The target is a heavy-metal-associated domain-containing protein from a Candidatus Fermentithermobacillaceae bacterium.

Target sequence: MKAQTYMLQDLNCPNCAAKLQKAVAGLPGVSEARVSFGTGALNVQFDEAVLDEQKIKDTVRKFNLEILTVLPGRAK

Starting antibody Fv, numbered sequentially along each chain: VH: EVQLQQSGPELEKPGASVKISCKASGYTFTNSIMNWVKQSNGKSLEWIGNINIGSDEISYNQKFKGRATLTVDKSSSTAYMQLKSLTSEDSAVYYCARMFIRRYVLTYWGQGTTLTVSS VL: DIQMTQSPASLSASVGETVTITCRASKNIDKEVAWYQQKQGKSPQLLVYNAYLRREGVPSRFSGSGSGTQFSLKINSLQPEDFGSYYCQHGSSTLLTFGGGTKLEIK

Predicted complex (target, then binder):
């Protein structure tokens, strides 16, 4: 399991945050996806053997959001 | 892809006005804040002001208040900066730049517009 | 209003050296500092924000640090493409303020 945090530009509505969270959580190999609207962060735990990280990034971009920084997430 | 395309170079006389355009593409224009920055002598950066395109709220640096006017045309995704009562001190490169609102930082910049004011 | 005092104004270094650029805020701004790089003839580009967060695609040889009033941008193992000018910046809803800039020249 890998954990990543994606700092997002343009996440300006709570409904958009909820839709993004649901879309990412629905990707095969994702065990947890949380969007923090207050910080503009997407936190994902996923199985690298199942899901390529690029798929997560592509999903974010479909929502017209930009990824500004990628950080290691909290594992466990 | 986010792009900010600015209008071309301007040559003006003292006392004139100039209006510089910045056409945005690749993102939701109305959900953003556009900033304008002056660069003098190829070095000093000064913030002129910004416009919240969704709310039409405008903030100016006090140095430019009354001389600079920020406007937008939402239908063409274009921001404008007008500067009036030009002097030779206004000779500079002017940038539009898109703000990351949460951190008040400028994430995408136009290519710059050179203004020359000479008598 | 916040004043940003940047030093040095110019700096010469060789490829492979490590350089540090500093910025001082006139009051406590926590970690609310950004750093920009401007290559000759180009627009500024955001490198670092929130004092230490690198923008995606910025090489790891760039690192920002600091809190309160003292901030630094460090460039490890300087490369030819790092030549240009660097600016610190603080922003709020009503005012963005830049440091005076540092011109980095390769010896």
């Amino acid at each position: 399991m890998k954990a990543q945090t994606y700092m997002l530009q343009d996440l300006n509505c709570p409904n958009c945050a909820a839709k993004l969270q649901k879309a990412v959580a629905g990707l095969p190999g994702v065990s947890e996806a949380r969007v923090s609207f207050g910080t503009g962060a997407l936190n994902v735990q996923f199985d690298e053997a199942v899901l390529d990280e690029q798929k997560i990034k592509d999903t974010v971009r479909k929502f017209n959001l930009e990824i500004l920084t990628v950080l290691p997430g909290r594992a466990k | 892809e986010v792009q900010l395309q600015q209008s071309g170079p301007e040559l003006e006389k003292p006392g004139a006005s100039v209006k510089i355009s910045c056409k945005a593409s690749g993102y939701t224009f109305t959900n953003s804040i556009m900033n304008w920055v002056k660069q003098s002598n190829g070095k000093s950066l000064e913030w002129i002001g910004n416009i919240n395109i969704g709310s039409d709220e405008i903030s100016y640096n006090q140095k430019f208040k009354g001389r600079a006017t920020l406007t937008v045309d939402k239908s063409s995704s274009t921001a404008y900066m007008q500067l009036k009562s030009l002097t030779s001190e206004d000779s500079a490169v002017y940038y539009c730049a898109r703000m990351f609102i949460r951190r008040y930082v400028l994430t995408y910049w136009g290519q710059g517009t050179t203004l020359t004011v000479s008598s | 209003d916040i004043q940003m005092t940047q030093s040095p104004a110019s700096l010469s270094a060789s490829v492979g050296e490590t350089v540090t650029i500093t910025c001082r805020a006139s009051k406590n701004i926590d970690k609310e500092v950004a750093w920009y790089q401007q290559k000759q003839g180009k627009s500024p580009q955001l490198l670092v924000y929130n004092a230490y967060l690198r923008r995606e695609g910025v090489p790891s040889r760039f690192s920002g640090s600091g809190s309160g009033t003292q901030f630094s941008l460090k460039i490890n193992s300087l490369q030819p493409e790092d030549f240009g000018s660097y600016y610190c910046q603080h922003g709020s809803s009503t005012l963005l303020t830049f440091g005076g800039g540092t011109k980095l020249e390769i010896k």

All structures and outcomes here are computed predictions, and none has been tested by experiment.

## Light Y49K

Predicted engagement of the target by the light Y49K mutant wanes sharply. The framework tyrosine lies against target strand residues L68 and T69 and hydrogen-bonds to T69. With lysine, the complex cannot be modelled reliably, so the new contacts are unknown. A flexible, charged chain is plausibly a poor replacement for a ring beside leucine. The starting design remains the running best.

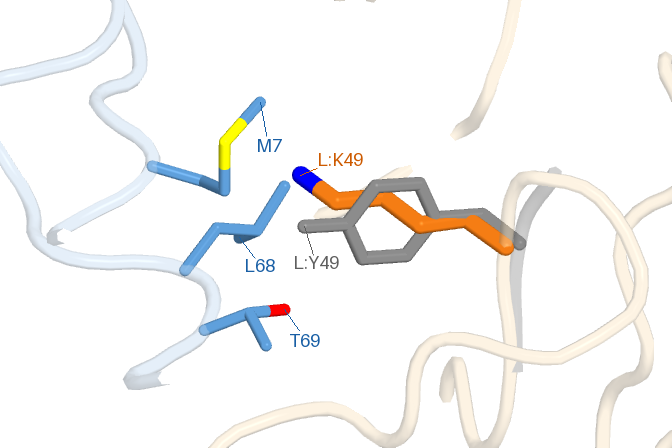
Light Y49K is laid onto the earlier design's pose near target M7, L68 and T69, with the old side chain gray, the new one orange and target residues blue. Each close-up shows one of several predicted models, with close polar atoms joined by dashes; the text goes by what most predictions agree on, which may be fewer bonds.

## Heavy R98K

Under heavy R98K, the predicted affinity moves upward. The CDR-H3 arginine forms a salt bridge with target loop residue D10. Lysine keeps this bridge and adds a hydrogen bond to target Q9, while heavy Y108 gains packing against target E66. The compact amine may fit between Q9 and D10 better than the broad guanidinium group. This mutant becomes the running best.

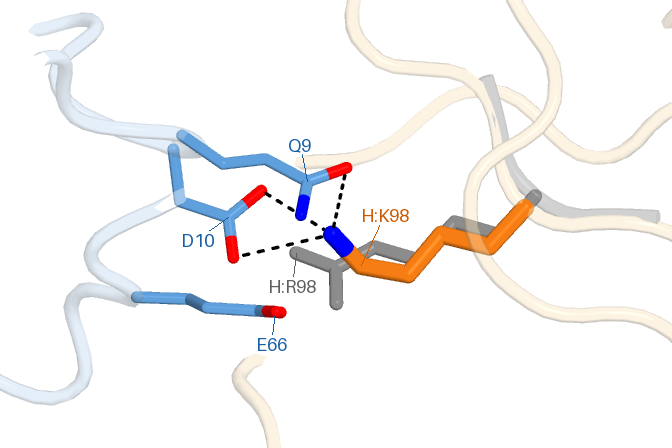
Heavy R98K is shown with target Q9, D10 and E66.

## Heavy I101N

Relative to the running best, heavy I101N is predicted to bind about the same. Both side chains only graze target N12 from CDR-H3, which may explain why exchanging a hydrocarbon for an amide matters so little. The substitution is not kept.

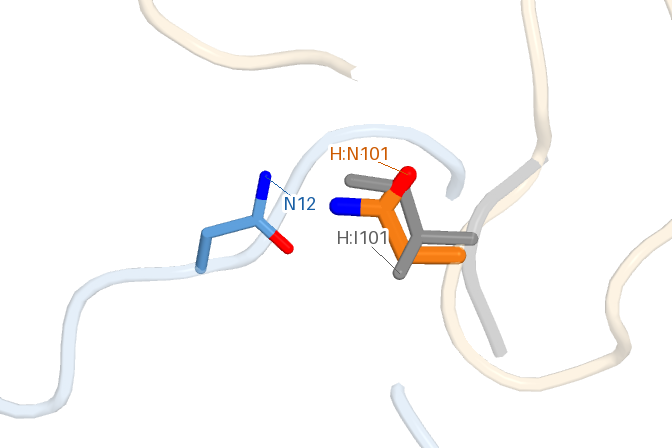
Heavy I101N is shown with target N12.

## Light S93D

Light S93D appears, in the model, to have little effect on binding. Neither serine nor aspartate at this CDR-L3 position makes lasting contact with the target, so the added charge has no evident partner there. Serine stays.

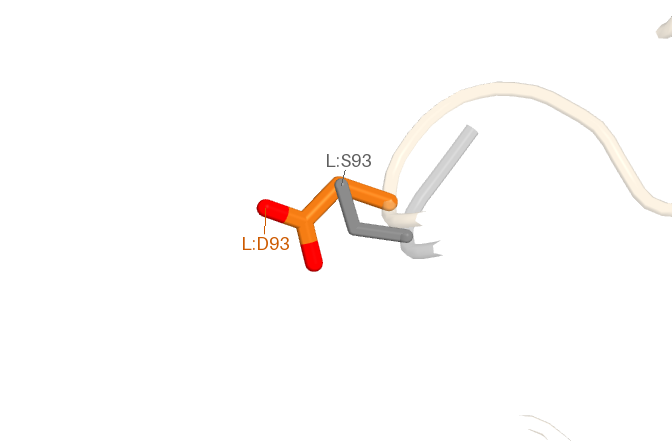
Light S93D is shown, with no target residue close enough to draw.

## Heavy R102T

Heavy R102T yields a binder expected to grip the target less firmly than the running best. The CDR-H3 arginine hydrogen-bonds to the backbone of target L11 and F37 and rests against T39 and G40. Threonine merely brushes target F37, G38 and T39, and is probably too short to reach the backbone acceptors. The bonds from heavy N31 to target N12 and heavy K98 to target Q9 also disappear. Arginine is retained.

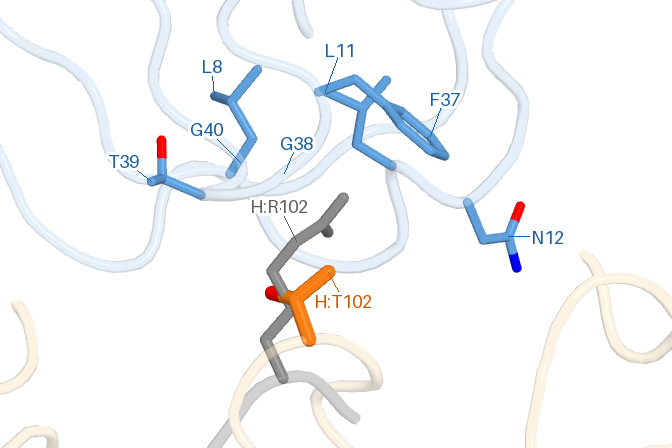
Heavy R102T is shown with target L8, L11, N12 and F37 through G40.

## Heavy F100D

Modelled engagement of the target by the heavy F100D mutant intensifies. The CDR-H3 phenylalanine contacts target Q9 and L68, whereas aspartate keeps only Q9. Heavy R103 now hydrogen-bonds to the backbone of target L8 and T39, and heavy V2 replaces heavy Y108 in packing against target E66. Since aspartate forms no salt bridge with the target, the benefit may come from removing a bulky ring and letting the loop settle. This mutant is the new running best.

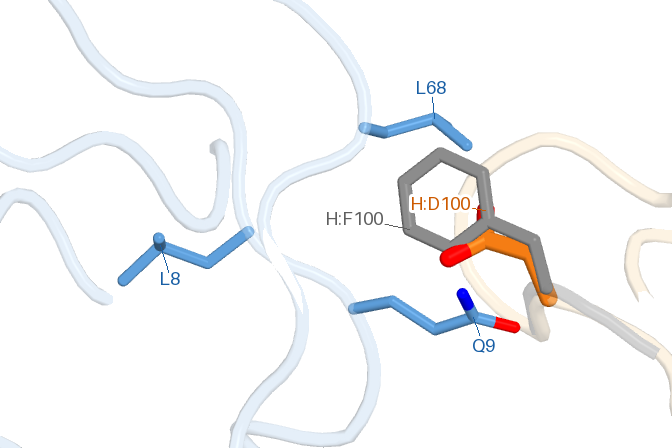
Heavy F100D is shown with target L8, Q9 and L68.

## Heavy M34I + heavy K98R

Under heavy M34I + heavy K98R, the computed affinity moves downward. Position 34 in CDR-H1 has no stable target contact as either residue. Arginine at 98 keeps the salt bridge to target D10 but gives up the hydrogen bond to Q9. That loss is a plausible cause, although the pair does not separate the two effects. Neither substitution is kept.

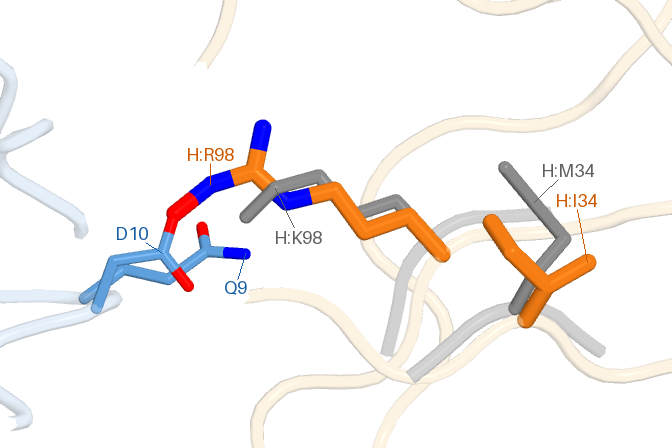
Heavy M34I + heavy K98R is shown with target Q9 and D10.

## Heavy K98R + light L96F

Relative to the running best, heavy K98R + light L96F is predicted to bind worse. Light position 96, in CDR-L3, stays clear of the target as leucine or phenylalanine. Heavy R98 again pairs with target D10 without bonding to Q9. The recurrence casts suspicion on arginine, though an indirect effect of the new ring remains possible. Both are set aside.

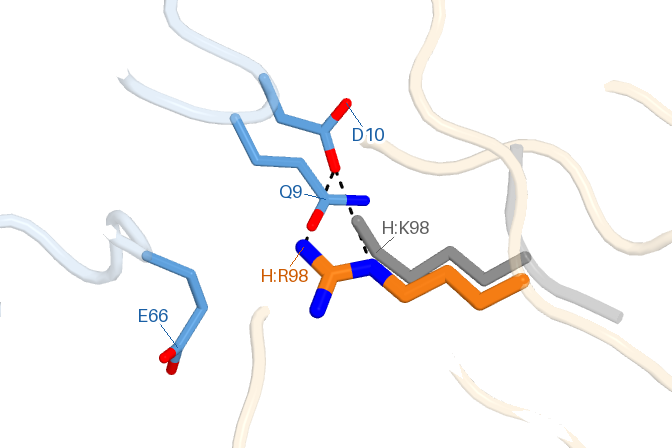
Heavy K98R is shown with target Q9, D10 and E66.

## Heavy I33T + heavy K98R

Heavy I33T + heavy K98R appears to leave predicted binding about where it was. Position 33 in CDR-H1 makes no steady target contact before or after. Arginine at 98 loses both the Q9 bond and the D10 bridge, only skimming target Q9, D10 and E66, while heavy Y108 regains packing against E66. Something may compensate, but the contacts do not explain the even result. The running best is unchanged.

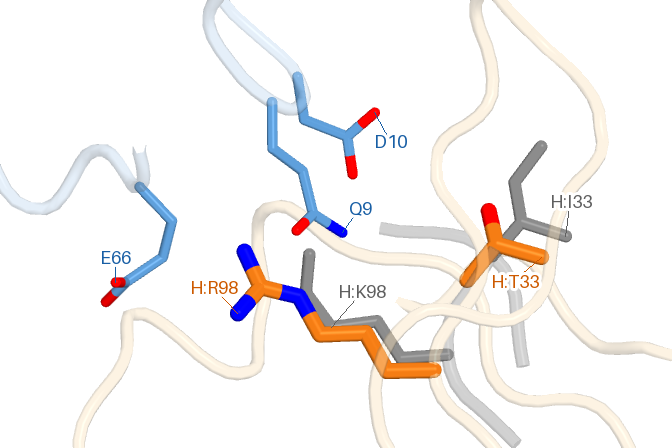
Heavy I33T + heavy K98R is shown with target Q9, D10 and E66.

## Light R54H

Light R54H yields a binder predicted to grip the target about as firmly as the running best. This CDR-L2 residue hydrogen-bonds to target T69 through its own backbone, and histidine does likewise. A main-chain contact can survive a change of side chain, which probably accounts for the tolerance. Arginine stays.

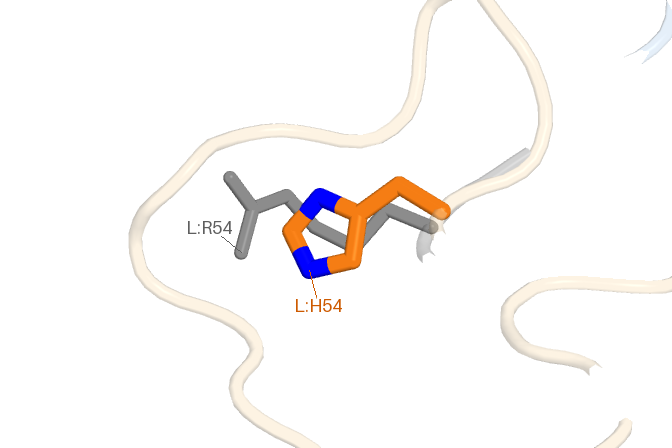
Light R54H is shown, with no target residue close enough to draw.

## Light Y49Q

Computed engagement of the target by the light Y49Q mutant wanes. Glutamine preserves the tyrosine's contact with target L68 and its hydrogen bond to T69, but no longer packs against T69. Light R54 loses its bond to target T69, and heavy R103 leaves target L68. Heavy N31 trades its backbone bond to target N12 for contact with D10, and heavy D100 bonds to the D10 backbone, bringing like charges close.

Taken with the lysine result, this suggests that the rigid ring helps seat the target strand in a way that hydrogen bonding alone cannot. Tyrosine is retained.

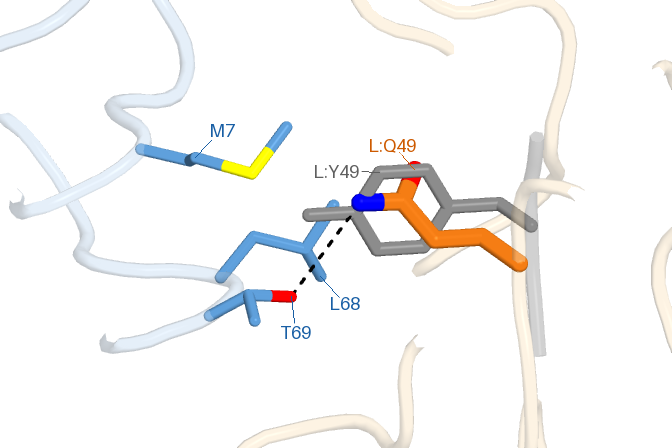
Light Y49Q is shown with target M7, L68 and T69.

## Heavy R103Y

Under heavy R103Y, the predicted affinity moves steeply downward. The CDR-H3 arginine bonds to the backbone of target L8 and T39 and lies against L68, whereas tyrosine has only glancing contact with target M7 and T39. Heavy I101 gains packing on target N12, but heavy K98 loses its bond to target Q9 and light Y49 its packing against target T69. A stiff ring with one hydroxyl probably cannot span backbone carbonyls as a flexible arginine does. The substitution is dropped.

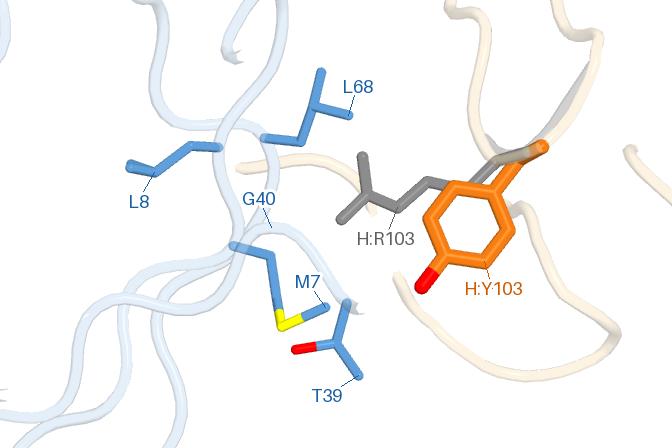
Heavy R103Y is shown with target M7, L8, T39, G40 and L68.

## Heavy D100P

Relative to the running best, heavy D100P is expected to bind about the same. Proline rests against target Q9 as aspartate does. Heavy I101 gains contact with target N12, heavy R102 shifts its packing from target G40 to F37, and the contacts of heavy R103 with target L68 and heavy Y108 with target E66 lapse. Position 100 thus seems to need compactness more than negative charge. Aspartate stays.

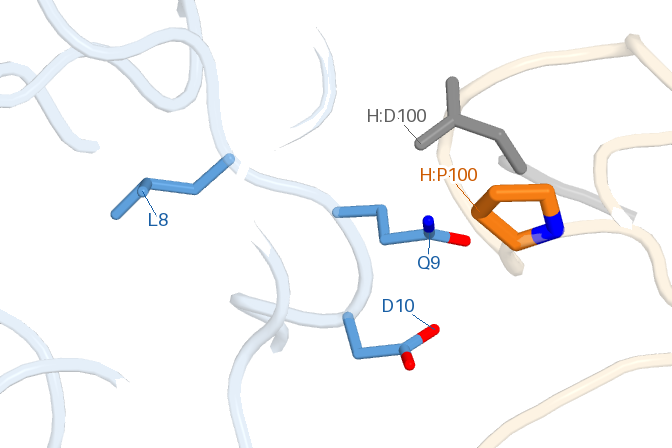
Heavy D100P is shown with target L8, Q9 and D10.

## Heavy Y104K + light S93T

Heavy Y104K + light S93T appears to improve modelled binding to the target. Neither position, in CDR-H3 and CDR-L3 respectively, holds a steady target contact before or after. The visible gain lies elsewhere, where light E56 in CDR-L2 now packs against target V70. The effect is presumably indirect and cannot be assigned to either substitution. Both enter the running best.

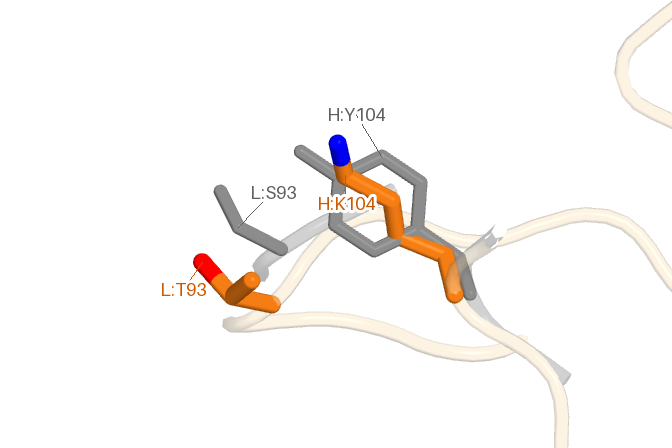
Heavy Y104K + light S93T is shown, with no target residue close enough to draw.

## Heavy K98R

Heavy K98R alone yields a binder predicted to grip the target less firmly than the running best. The salt bridge to target D10 survives, but the Q9 bond does not. Heavy V2 also leaves target E66, and heavy N31 loses hydrogen bonds to target N12 and the D10 backbone. With the substitution isolated, lysine's advantage seems to lie in reaching both Q9 and D10, although the even result alongside heavy I33T suggests that context matters. Lysine is retained.

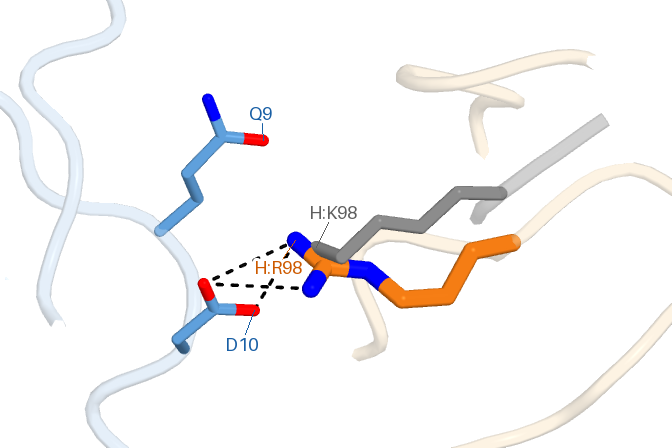
Heavy K98R is shown with target Q9 and D10.

## Heavy R102H

Predicted engagement of the target by the heavy R102H mutant wanes. Histidine keeps the bond to the target L11 backbone and the packing against T39 and G40, but bonds to the backbone of G38 in place of F37. Heavy R103 gains contacts with target M7 and G40, while the heavy V2 and N31 contacts lost in the previous mutant vanish here too. Histidine and threonine both lack arginine's reach and full positive charge, which may be what these target loops require. Arginine stays.

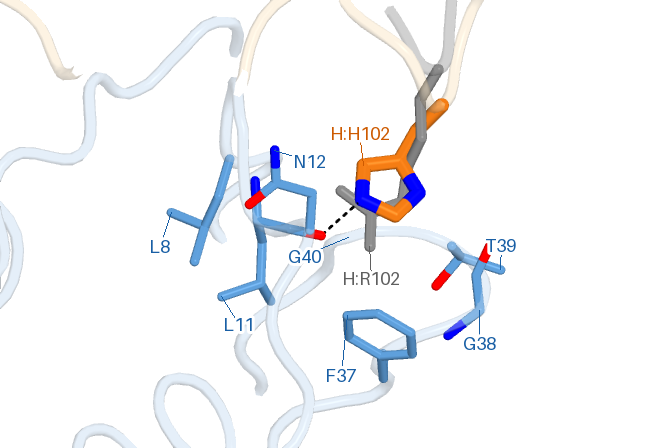
Heavy R102H is shown with target L8, L11, N12 and F37 through G40.

## Heavy Y108N

Under heavy Y108N, the predicted affinity hardly moves. The CDR-H3 tyrosine hydrogen-bonds to target E66, whereas asparagine only grazes target Q9. Heavy D100 gains a bond to the target D10 backbone, at the price of bringing like charges together. The same heavy V2 and N31 contacts disappear again, so their loss alone probably does not explain the two preceding declines. The E66 bond also seems dispensable. The substitution is not kept.

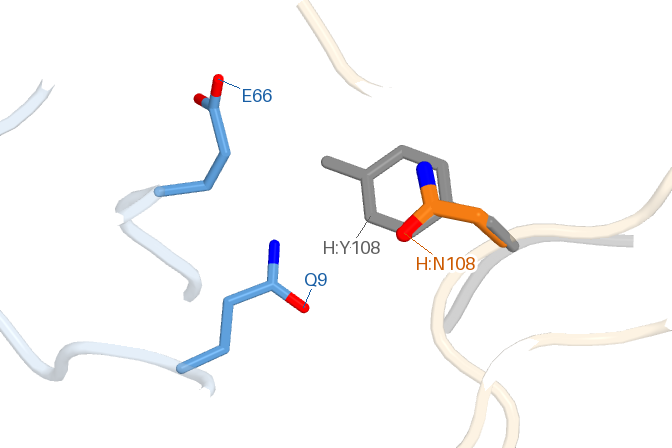
Heavy Y108N is shown with target Q9 and E66.

## The best design and what the target favors

The best design carries heavy R98K + heavy F100D + heavy Y104K + light S93T. It is predicted to bind far better than the starting design, with moderate confidence in the modelled interface.

Final sequence: VH: EVQLQQSGPELEKPGASVKISCKASGYTFTNSIMNWVKQSNGKSLEWIGNINIGSDEISYNQKFKGRATLTVDKSSSTAYMQLKSLTSEDSAVYYCAKMDIRRKVLTYWGQGTTLTVSS VL: DIQMTQSPASLSASVGETVTITCRASKNIDKEVAWYQQKQGKSPQLLVYNAYLRREGVPSRFSGSGSGTQFSLKINSLQPEDFGSYYCQHGSTTLLTFGGGTKLEIK

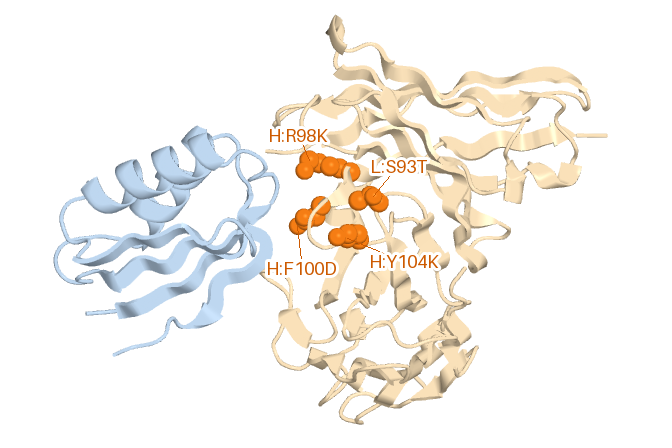
The whole final complex is shown with the target pale blue, the binder pale orange and the side chains that differ from the start as orange spheres.

The predictions favor a CDR-H3 that offers positively charged hydrogen-bond donors to the target's L8 to L11 stretch and F37 to G40 region. Lysine at heavy 98 serves both target Q9 and D10, and arginines at heavy 102 and 103 reach the target backbone. A compact residue, aspartate or proline, suits heavy 100 beside target Q9. Heavy K104 and light T93 are favored as a pair, for reasons that remain unclear.

Along the target strand from L68 to L71, the predictions favor tyrosine at light 49, accompanied by backbone hydrogen bonds from light 54 and 56. Heavy 101 and 108 and light 54 and 93 tolerate the single substitutions tried. The changes to avoid are lysine or glutamine at light 49, tyrosine at heavy 103, shorter side chains at heavy 102, a bulky ring at heavy 100 and, in most settings, arginine at heavy 98.